Client: Which surface of the target does this nanobody cover?

Consultant: A mostly helical face of a plasmid stabilization protein from the Bacteroidota/Chlorobiota group, where hydrophobic side chains lie among charged and polar ones. All structures and binding effects here are computed, not measured.

Client: The target sequence is: MKEVQWTETAKKTLQETSDFILELWNSNVNDGFVEQLEYRINQLQNNPELGTAFQNTQIRKLVIHKTVSLFYTNTPKYIKLLVIWDNRQNSDKLLDKLTDANKR

The starting nanobody, our first working design, is: QVQLQESGGGLVQAGGSLRLSCAASGRTSSPAAMGWYRQAPGKEREFVATINLIGRTKYADSVKGRFTISRDNAKNTVYLQMNSLKPEDTAVYYCAAREEYTFDPSVSPSSYDYWGQGTQVTVSS

The predicted pose of the binder on its target:
Amino acid sequence: MKEVQWTETAKKTLQETSDFILELWNSNVNDGFVEQLEYRINQLQNNPELGTAFQNTQIRKLVIHKTVSLFYTNTPKYIKLLVIWDNRQNSDKLLDKLTDANKR
Amino acid sequence: QVQLQESGGGLVQAGGSLRLSCAASGRTSSPAAMGWYRQAPGKEREFVATINLIGRTKYADSVKGRFTISRDNAKNTVYLQMNSLKPEDTAVYYCAAREEYTFDPSVSPSSYDYWGQGTQVTVSS
């Protein structure tokens, strides 16, 4: 089972996504999101290539819950989590966040 | 290397309130969980409260309803609001931080990677 590395950007976007869900919905919806995130990350640890290639890069995209996706790379040592992203948000910033996360 | 700096400790009368702060700084990533532990003289360090990145909290039974942990994401700081203080709350309060995110945070002290130096809270009758 491959180890997971949470980048700074992944931790920050997790926090932001959870805050967004709590603000617009409720704790039940947020709990469902978190449970699905945990389940999907466990799947990645057993199958790192589970997500789909993003824009012909080494970055892969995995849908977590409804409109929320996890972006990651499969490095030699770790599954490196880059960004957690709600697709209803302004997509202009997604590429910047992915670039920042992947450099680290 | 996360560095933790507690503040806000002091002497307070029973029934009073106190707010502790713990600021995290350093070269490493933001902590995935931050929490408070306390140690009274002659006792083992005991869990008080913890909060993770998504705001999930856990509390020791002895403080539920009286203490509230919260977090300021912009300042990378956690707070412990302590209300209805009792003499048995007298202890050194330690801030702790964990780098690795887990969905169900452990209350075991061994699961925390970084510790502050502690701040004294004394509750008088």

Numbering runs sequentially along each chain, without an antibody scheme. If L53Y+Y101I were the only difference from the working design, would predicted binding remain the same?

Consultant: No, it would fall sharply. Leu53 in CDR2 rests against target Lys11 and Gln15, and Tyr101 in CDR3 against target Trp6 and Leu14. With both replaced, no reliable pose emerges, and this round cannot divide the blame.

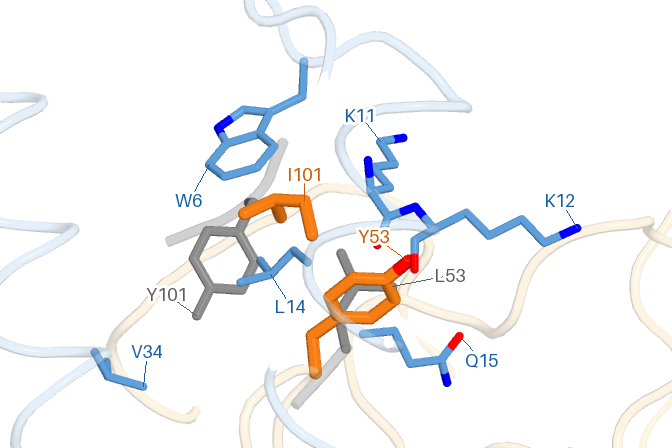
L53Y+Y101I near target Trp6, Lys11, Leu14 and Gln15, with old side chains gray, new ones orange and target residues blue. Only one of the repeated predictions is pictured each time, with dashes for its possible hydrogen bonds; a bond that most other predictions lack is treated as absent in the text.

Client: True or false: T28L+L53S would cost the binder some binding.

Consultant: True, the predicted loss is large. Thr28 in CDR1 only grazes target Glu8, while serine at 53 removes most of a packing side chain. I suspect the serine, but the pair yields no dependable complex to inspect.

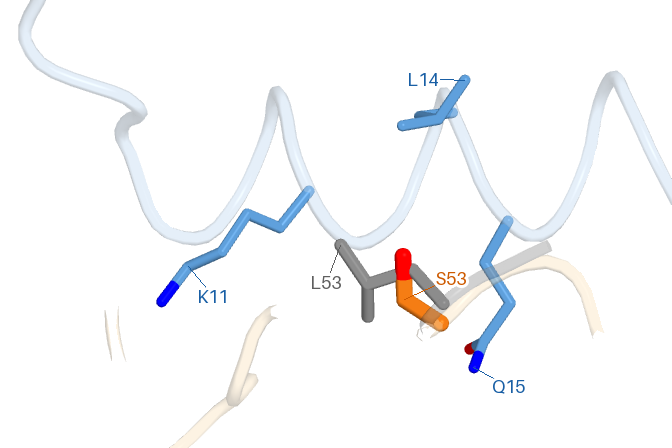
L53S laid onto the earlier pose, beside target Lys11, Leu14 and Gln15.

Client: Is the S29D variant predicted to be the better binder?

Consultant: No, it is predicted comparable, and is not kept. Ser29 in CDR1 has no lasting contact. Aspartate puts a negative charge near target Glu8, apparently at little cost.

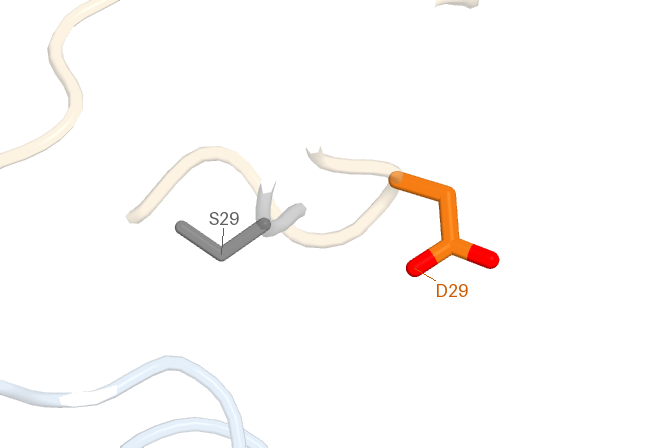
S29D, with the old binder laid onto the new pose and no target residue close enough to draw.

Client: Relative to the working design, is L53K tighter or looser?

Consultant: Much looser in the prediction, with no settled pose. Lysine would bring a positive charge to where leucine meets target Lys11, so repulsion may compound poorer packing.

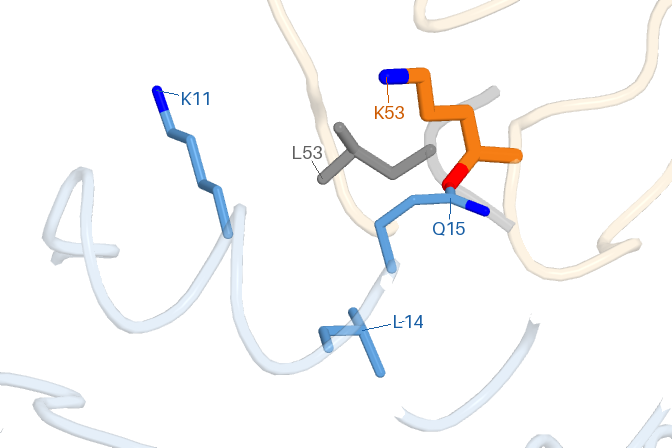
L53K beside target Lys11, Leu14 and Gln15.

Client: If I54V were the only difference, would binding remain the same?

Consultant: No, it is predicted to increase greatly, and this becomes the working design. Valine keeps isoleucine's contacts with target Leu14 and Val34, adds Ser18, and forms backbone hydrogen bonds to Ser18 and Asn30. The binder's framework Arg71 also gains a salt bridge with target Asp19. Being one carbon smaller, valine probably lets CDR2 settle closer.

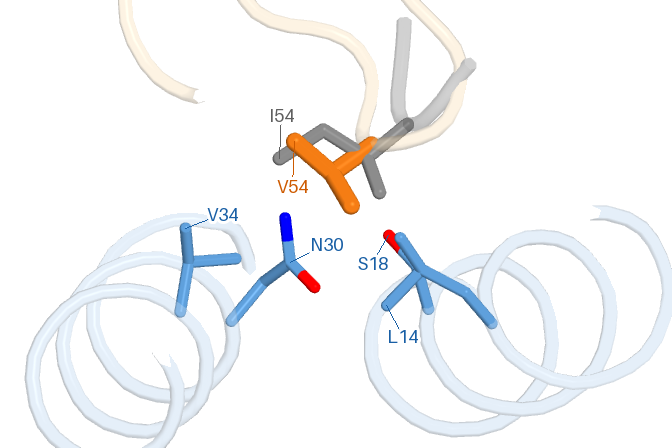
I54V among target Leu14, Ser18, Asn30 and Val34.

Client: True or false: L53S alone would cost some binding.

Consultant: True, predicted binding drops steeply, and the nanobody cannot be placed reliably. Serine is presumably too short and polar to cover the carbon stretches of target Lys11 and Gln15 as leucine does.

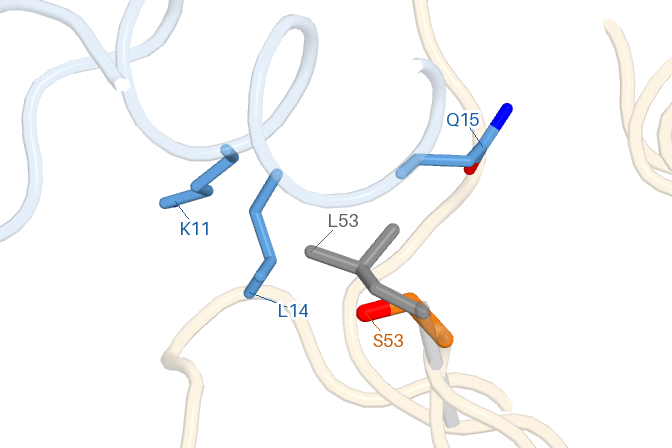
L53S beside target Lys11, Leu14 and Gln15.

Client: Is V54Y predicted to be the better binder?

Consultant: No, it is predicted far worse. Valine fits among target Leu14, Ser18 and Val34, whereas tyrosine gives no trustworthy pose. Its ring may hold the loop's backbone away from its hydrogen-bond partners.

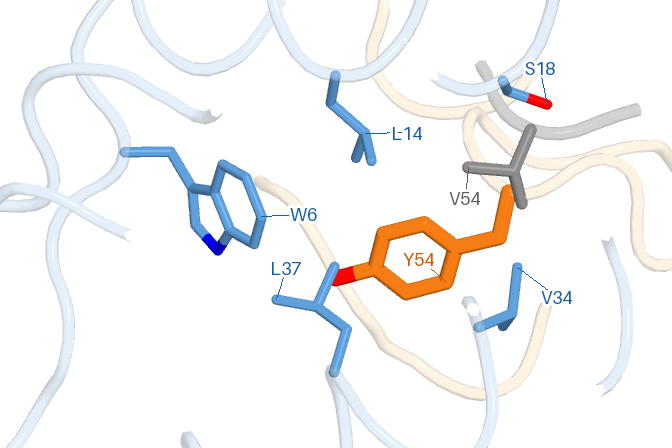
V54Y near target Leu14, Ser18 and Val34.

Client: Is E99R tighter or looser than the working design?

Consultant: Neither; predicted affinity is about the same, so Glu99 stays in CDR3. Arginine gives up the salt bridge to target Lys11, but removes a like charge near target Glu8 and keeps the backbone hydrogen bond to Lys11. The charge effects may cancel, or both be small.

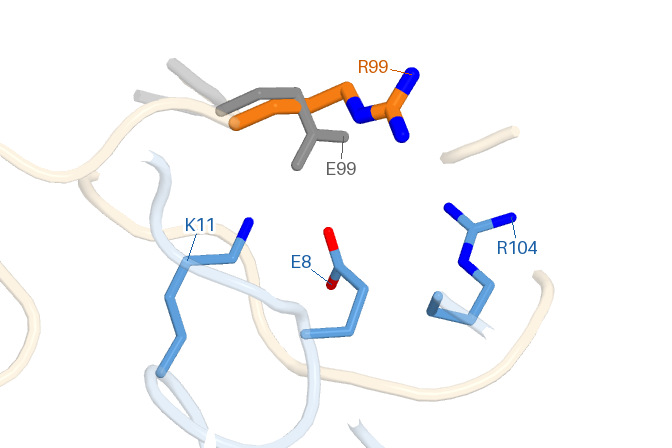
E99R near target Glu8, Lys11 and Arg104.

Client: With F103I as the only replacement, would binding remain the same?

Consultant: No, it is expected to decrease. Phe103 in CDR3 lies against target Leu37, Glu38 and Ile41, while isoleucine reaches Val34 and Glu38. A new salt bridge from binder Arg56 to target Glu35 apparently cannot make up for the ring.

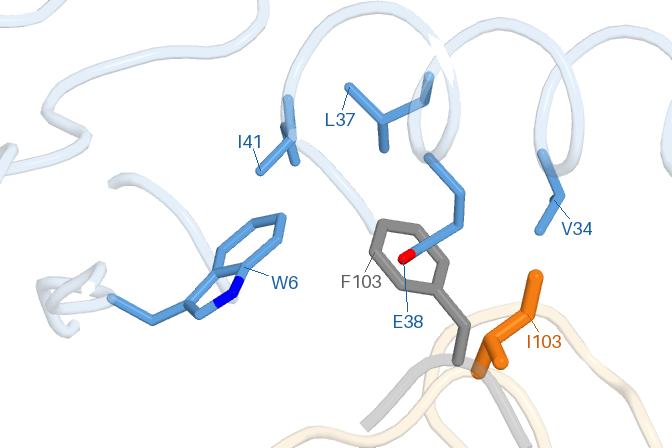
F103I near target Val34, Leu37, Glu38 and Ile41.

Client: True or false: L53S+R56M would weaken binding.

Consultant: True, the predicted loss is severe. Arg56 in CDR2 normally touches target Val34, but this variant has no convincing pose. L53S is already very damaging alone, so we learn little about methionine.

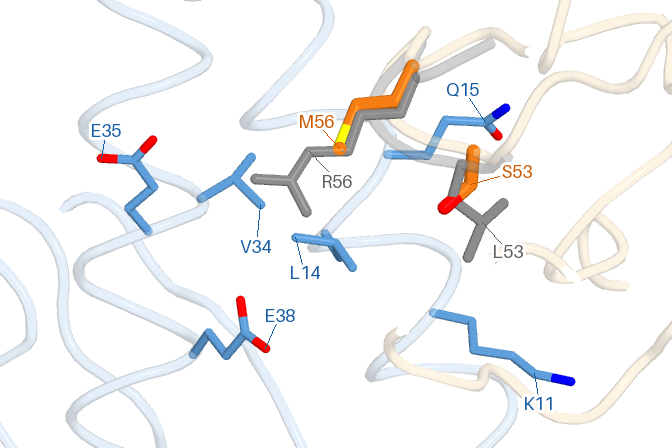
L53S+R56M laid onto the earlier pose, near target Lys11, Gln15, Val34 and Glu38.

Client: Is Y101K predicted to bind better?

Consultant: No, far worse. Tyrosine's ring covers target Trp6 and Leu14, and with lysine the modelled placement becomes uncertain. That hydrophobic patch is probably a poor home for a flexible, charged side chain.

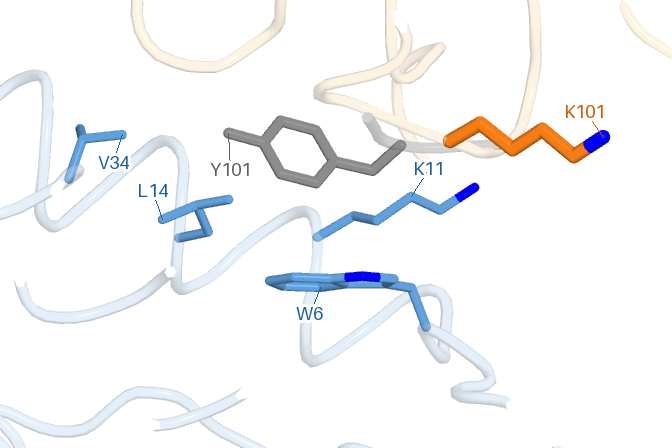
Y101K laid onto the earlier pose, near target Trp6, Lys11 and Leu14.

Client: Is V54S+Y101M a tighter or a looser binder?

Consultant: Far looser, as modelled. Serine offers less hydrophobic surface to target Leu14 and Val34, and methionine offers no ring to target Trp6. Either could explain why no clear pose is found.

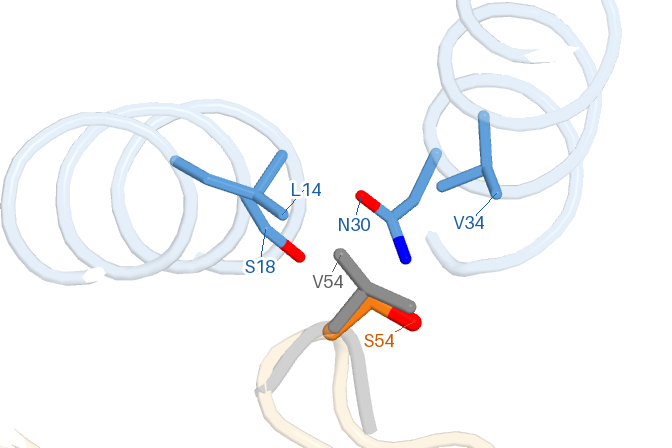
V54S laid onto the earlier pose, among target Leu14, Ser18, Asn30 and Val34.

Client: If L53Y+E99Y were the only difference, would binding hold steady?

Consultant: No, computed binding falls heavily, leaving no reliable pose. Both original residues contact target Lys11. Since E99R suggests the salt bridge is dispensable, tyrosine at 53 is the likelier cause, though it is never tested alone.

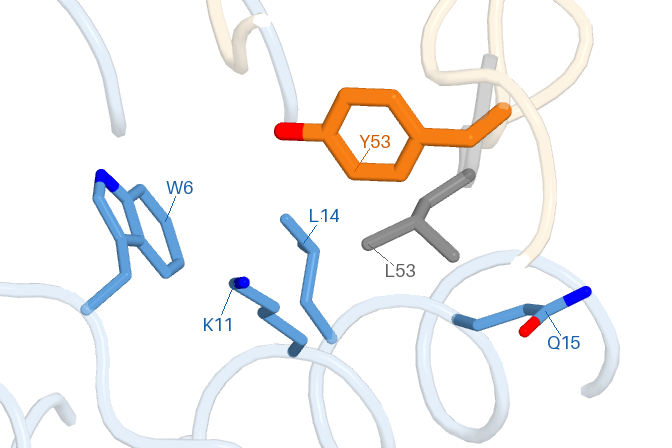
L53Y near target Trp6, Lys11, Leu14 and Gln15.

Client: True or false: Y101F would cost some binding.

Consultant: False; it gains predicted binding and joins the working design. The ring still meets target Trp6 and Leu14 and now also Lys11, although binder Glu99 loses its salt bridge to that lysine. Dropping the hydroxyl plausibly suits these nonpolar surroundings, since a polar group is costly to pull out of water.

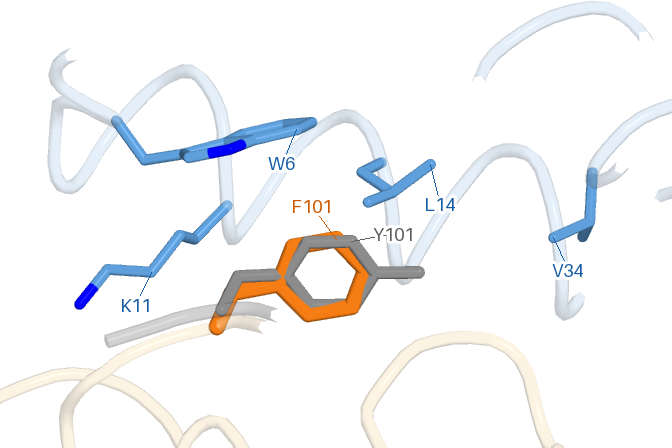
Y101F near target Trp6, Lys11 and Leu14.

Client: Is L53W predicted to be the better binder?

Consultant: No, it is predicted much worse. Tryptophan keeps leucine's partners and adds target Trp6 and Leu14. However, binder Val54 loses its packing against target Ser18, framework Asn73 its hydrogen bond to target Gln15, and binder Glu99 its backbone bond to target Lys11. The big ring seems to win contacts by displacing its neighbours.

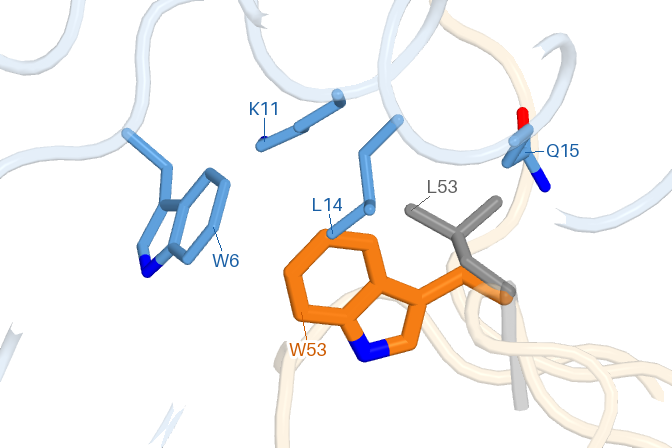
L53W near target Trp6, Lys11, Leu14 and Gln15.

Client: Relative to the working design, is V54S+R56N tighter or looser?

Consultant: Much looser by prediction, with no credible pose. Binder Arg56 at this stage forms a salt bridge with target Glu38, which neutral asparagine cannot do, and serine likely weakens the packing at 54. Their effects cannot be separated.

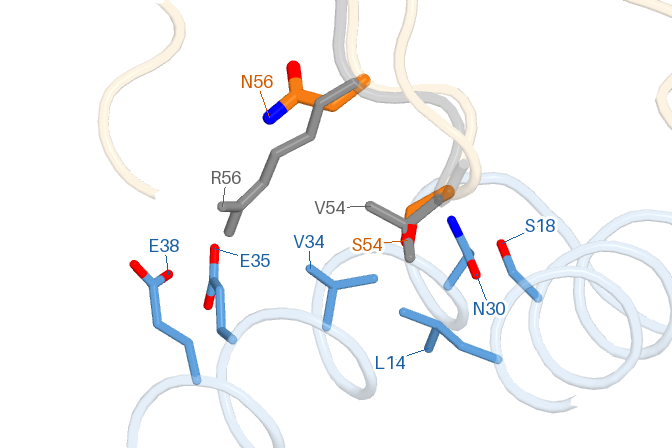
V54S+R56N laid onto the earlier pose, near target Leu14, Ser18, Val34 and Glu38.

Client: If P31L+F103Y were the only difference, would binding remain the same?

Consultant: No, it is predicted to increase, and both replacements are carried forward. In CDR1, Pro31 has no stable contact and leucine only brushes target Lys11, but binder Arg27 and Ser30 now lie against target Glu8, and Ser30 gains a backbone hydrogen bond to Lys11. Tyr103 keeps target Leu37 and Glu38 while giving up Trp6, Val34 and Ile41, and binder Arg56 loses its bridge to Glu38. Removing proline may free CDR1 to approach, but neither replacement can be credited alone.

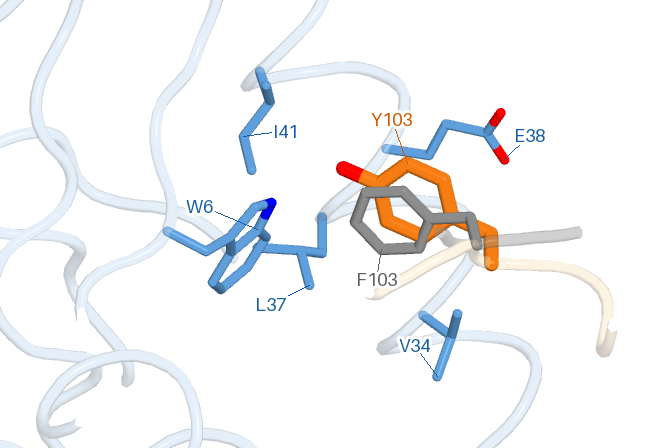
F103Y near target Trp6, Val34, Leu37, Glu38 and Ile41.

Client: True or false: Y103R would cost some binding.

Consultant: True, predicted binding declines, so tyrosine stays. Arginine forms a salt bridge with target Glu38 and touches Val34, but leaves Leu37, while binder Arg56 loses its contact with target Val34. An exposed charge pair seems worth less here than a ring.

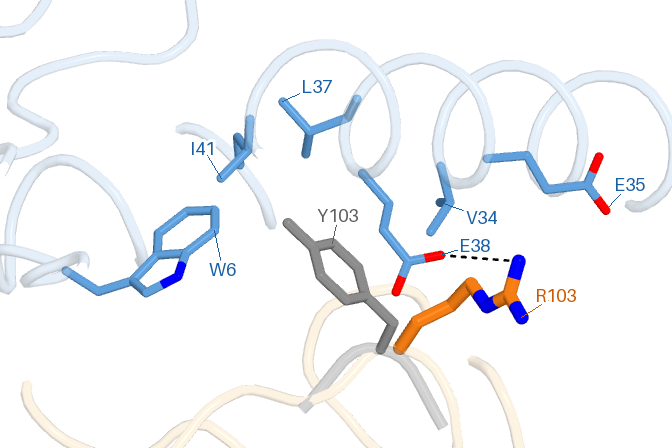
Y103R near target Val34, Leu37 and Glu38.

Client: Which variant ranks highest overall?

Consultant: P31L+I54V+Y101F+F103Y, predicted to bind far better than the start, with a confidently modelled interface. Its sequence is: QVQLQESGGGLVQAGGSLRLSCAASGRTSSLAAMGWYRQAPGKEREFVATINLVGRTKYADSVKGRFTISRDNAKNTVYLQMNSLKPEDTAVYYCAAREEFTYDPSVSPSSYDYWGQGTQVTVSS

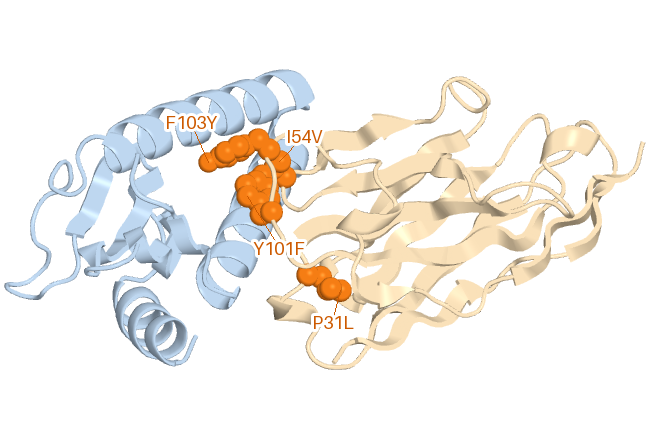
The whole final complex, with the target pale blue, the binder pale orange and side chains that differ from the start as orange spheres.

Client: What does this target want from a binder?

Consultant: The predictions favor closely fitted hydrophobic side chains at binder positions 53 and 54: leucine against target Lys11 and Gln15, and valine against Leu14, Ser18 and Val34, with its backbone bonded to Ser18 and Asn30. They also favor rings in CDR3: phenylalanine at 101 over target Trp6 and Leu14, and phenylalanine or tyrosine at 103 over Leu37 and Glu38.

Polar contacts surround that core. CDR1 engages target Glu8 and Lys11, binder Arg56 pairs with target Asp31, and framework Arg71 and Asn73 hold target Asp19, with Asn73 also reaching Gln15. The charge changes at binder positions 29 and 99 make little predicted difference.

The predictions argue against small polar, charged or aromatic residues at 53, a bulky ring at 54, lysine at 101, and trading the ring at 103 for a branched chain or a salt bridge.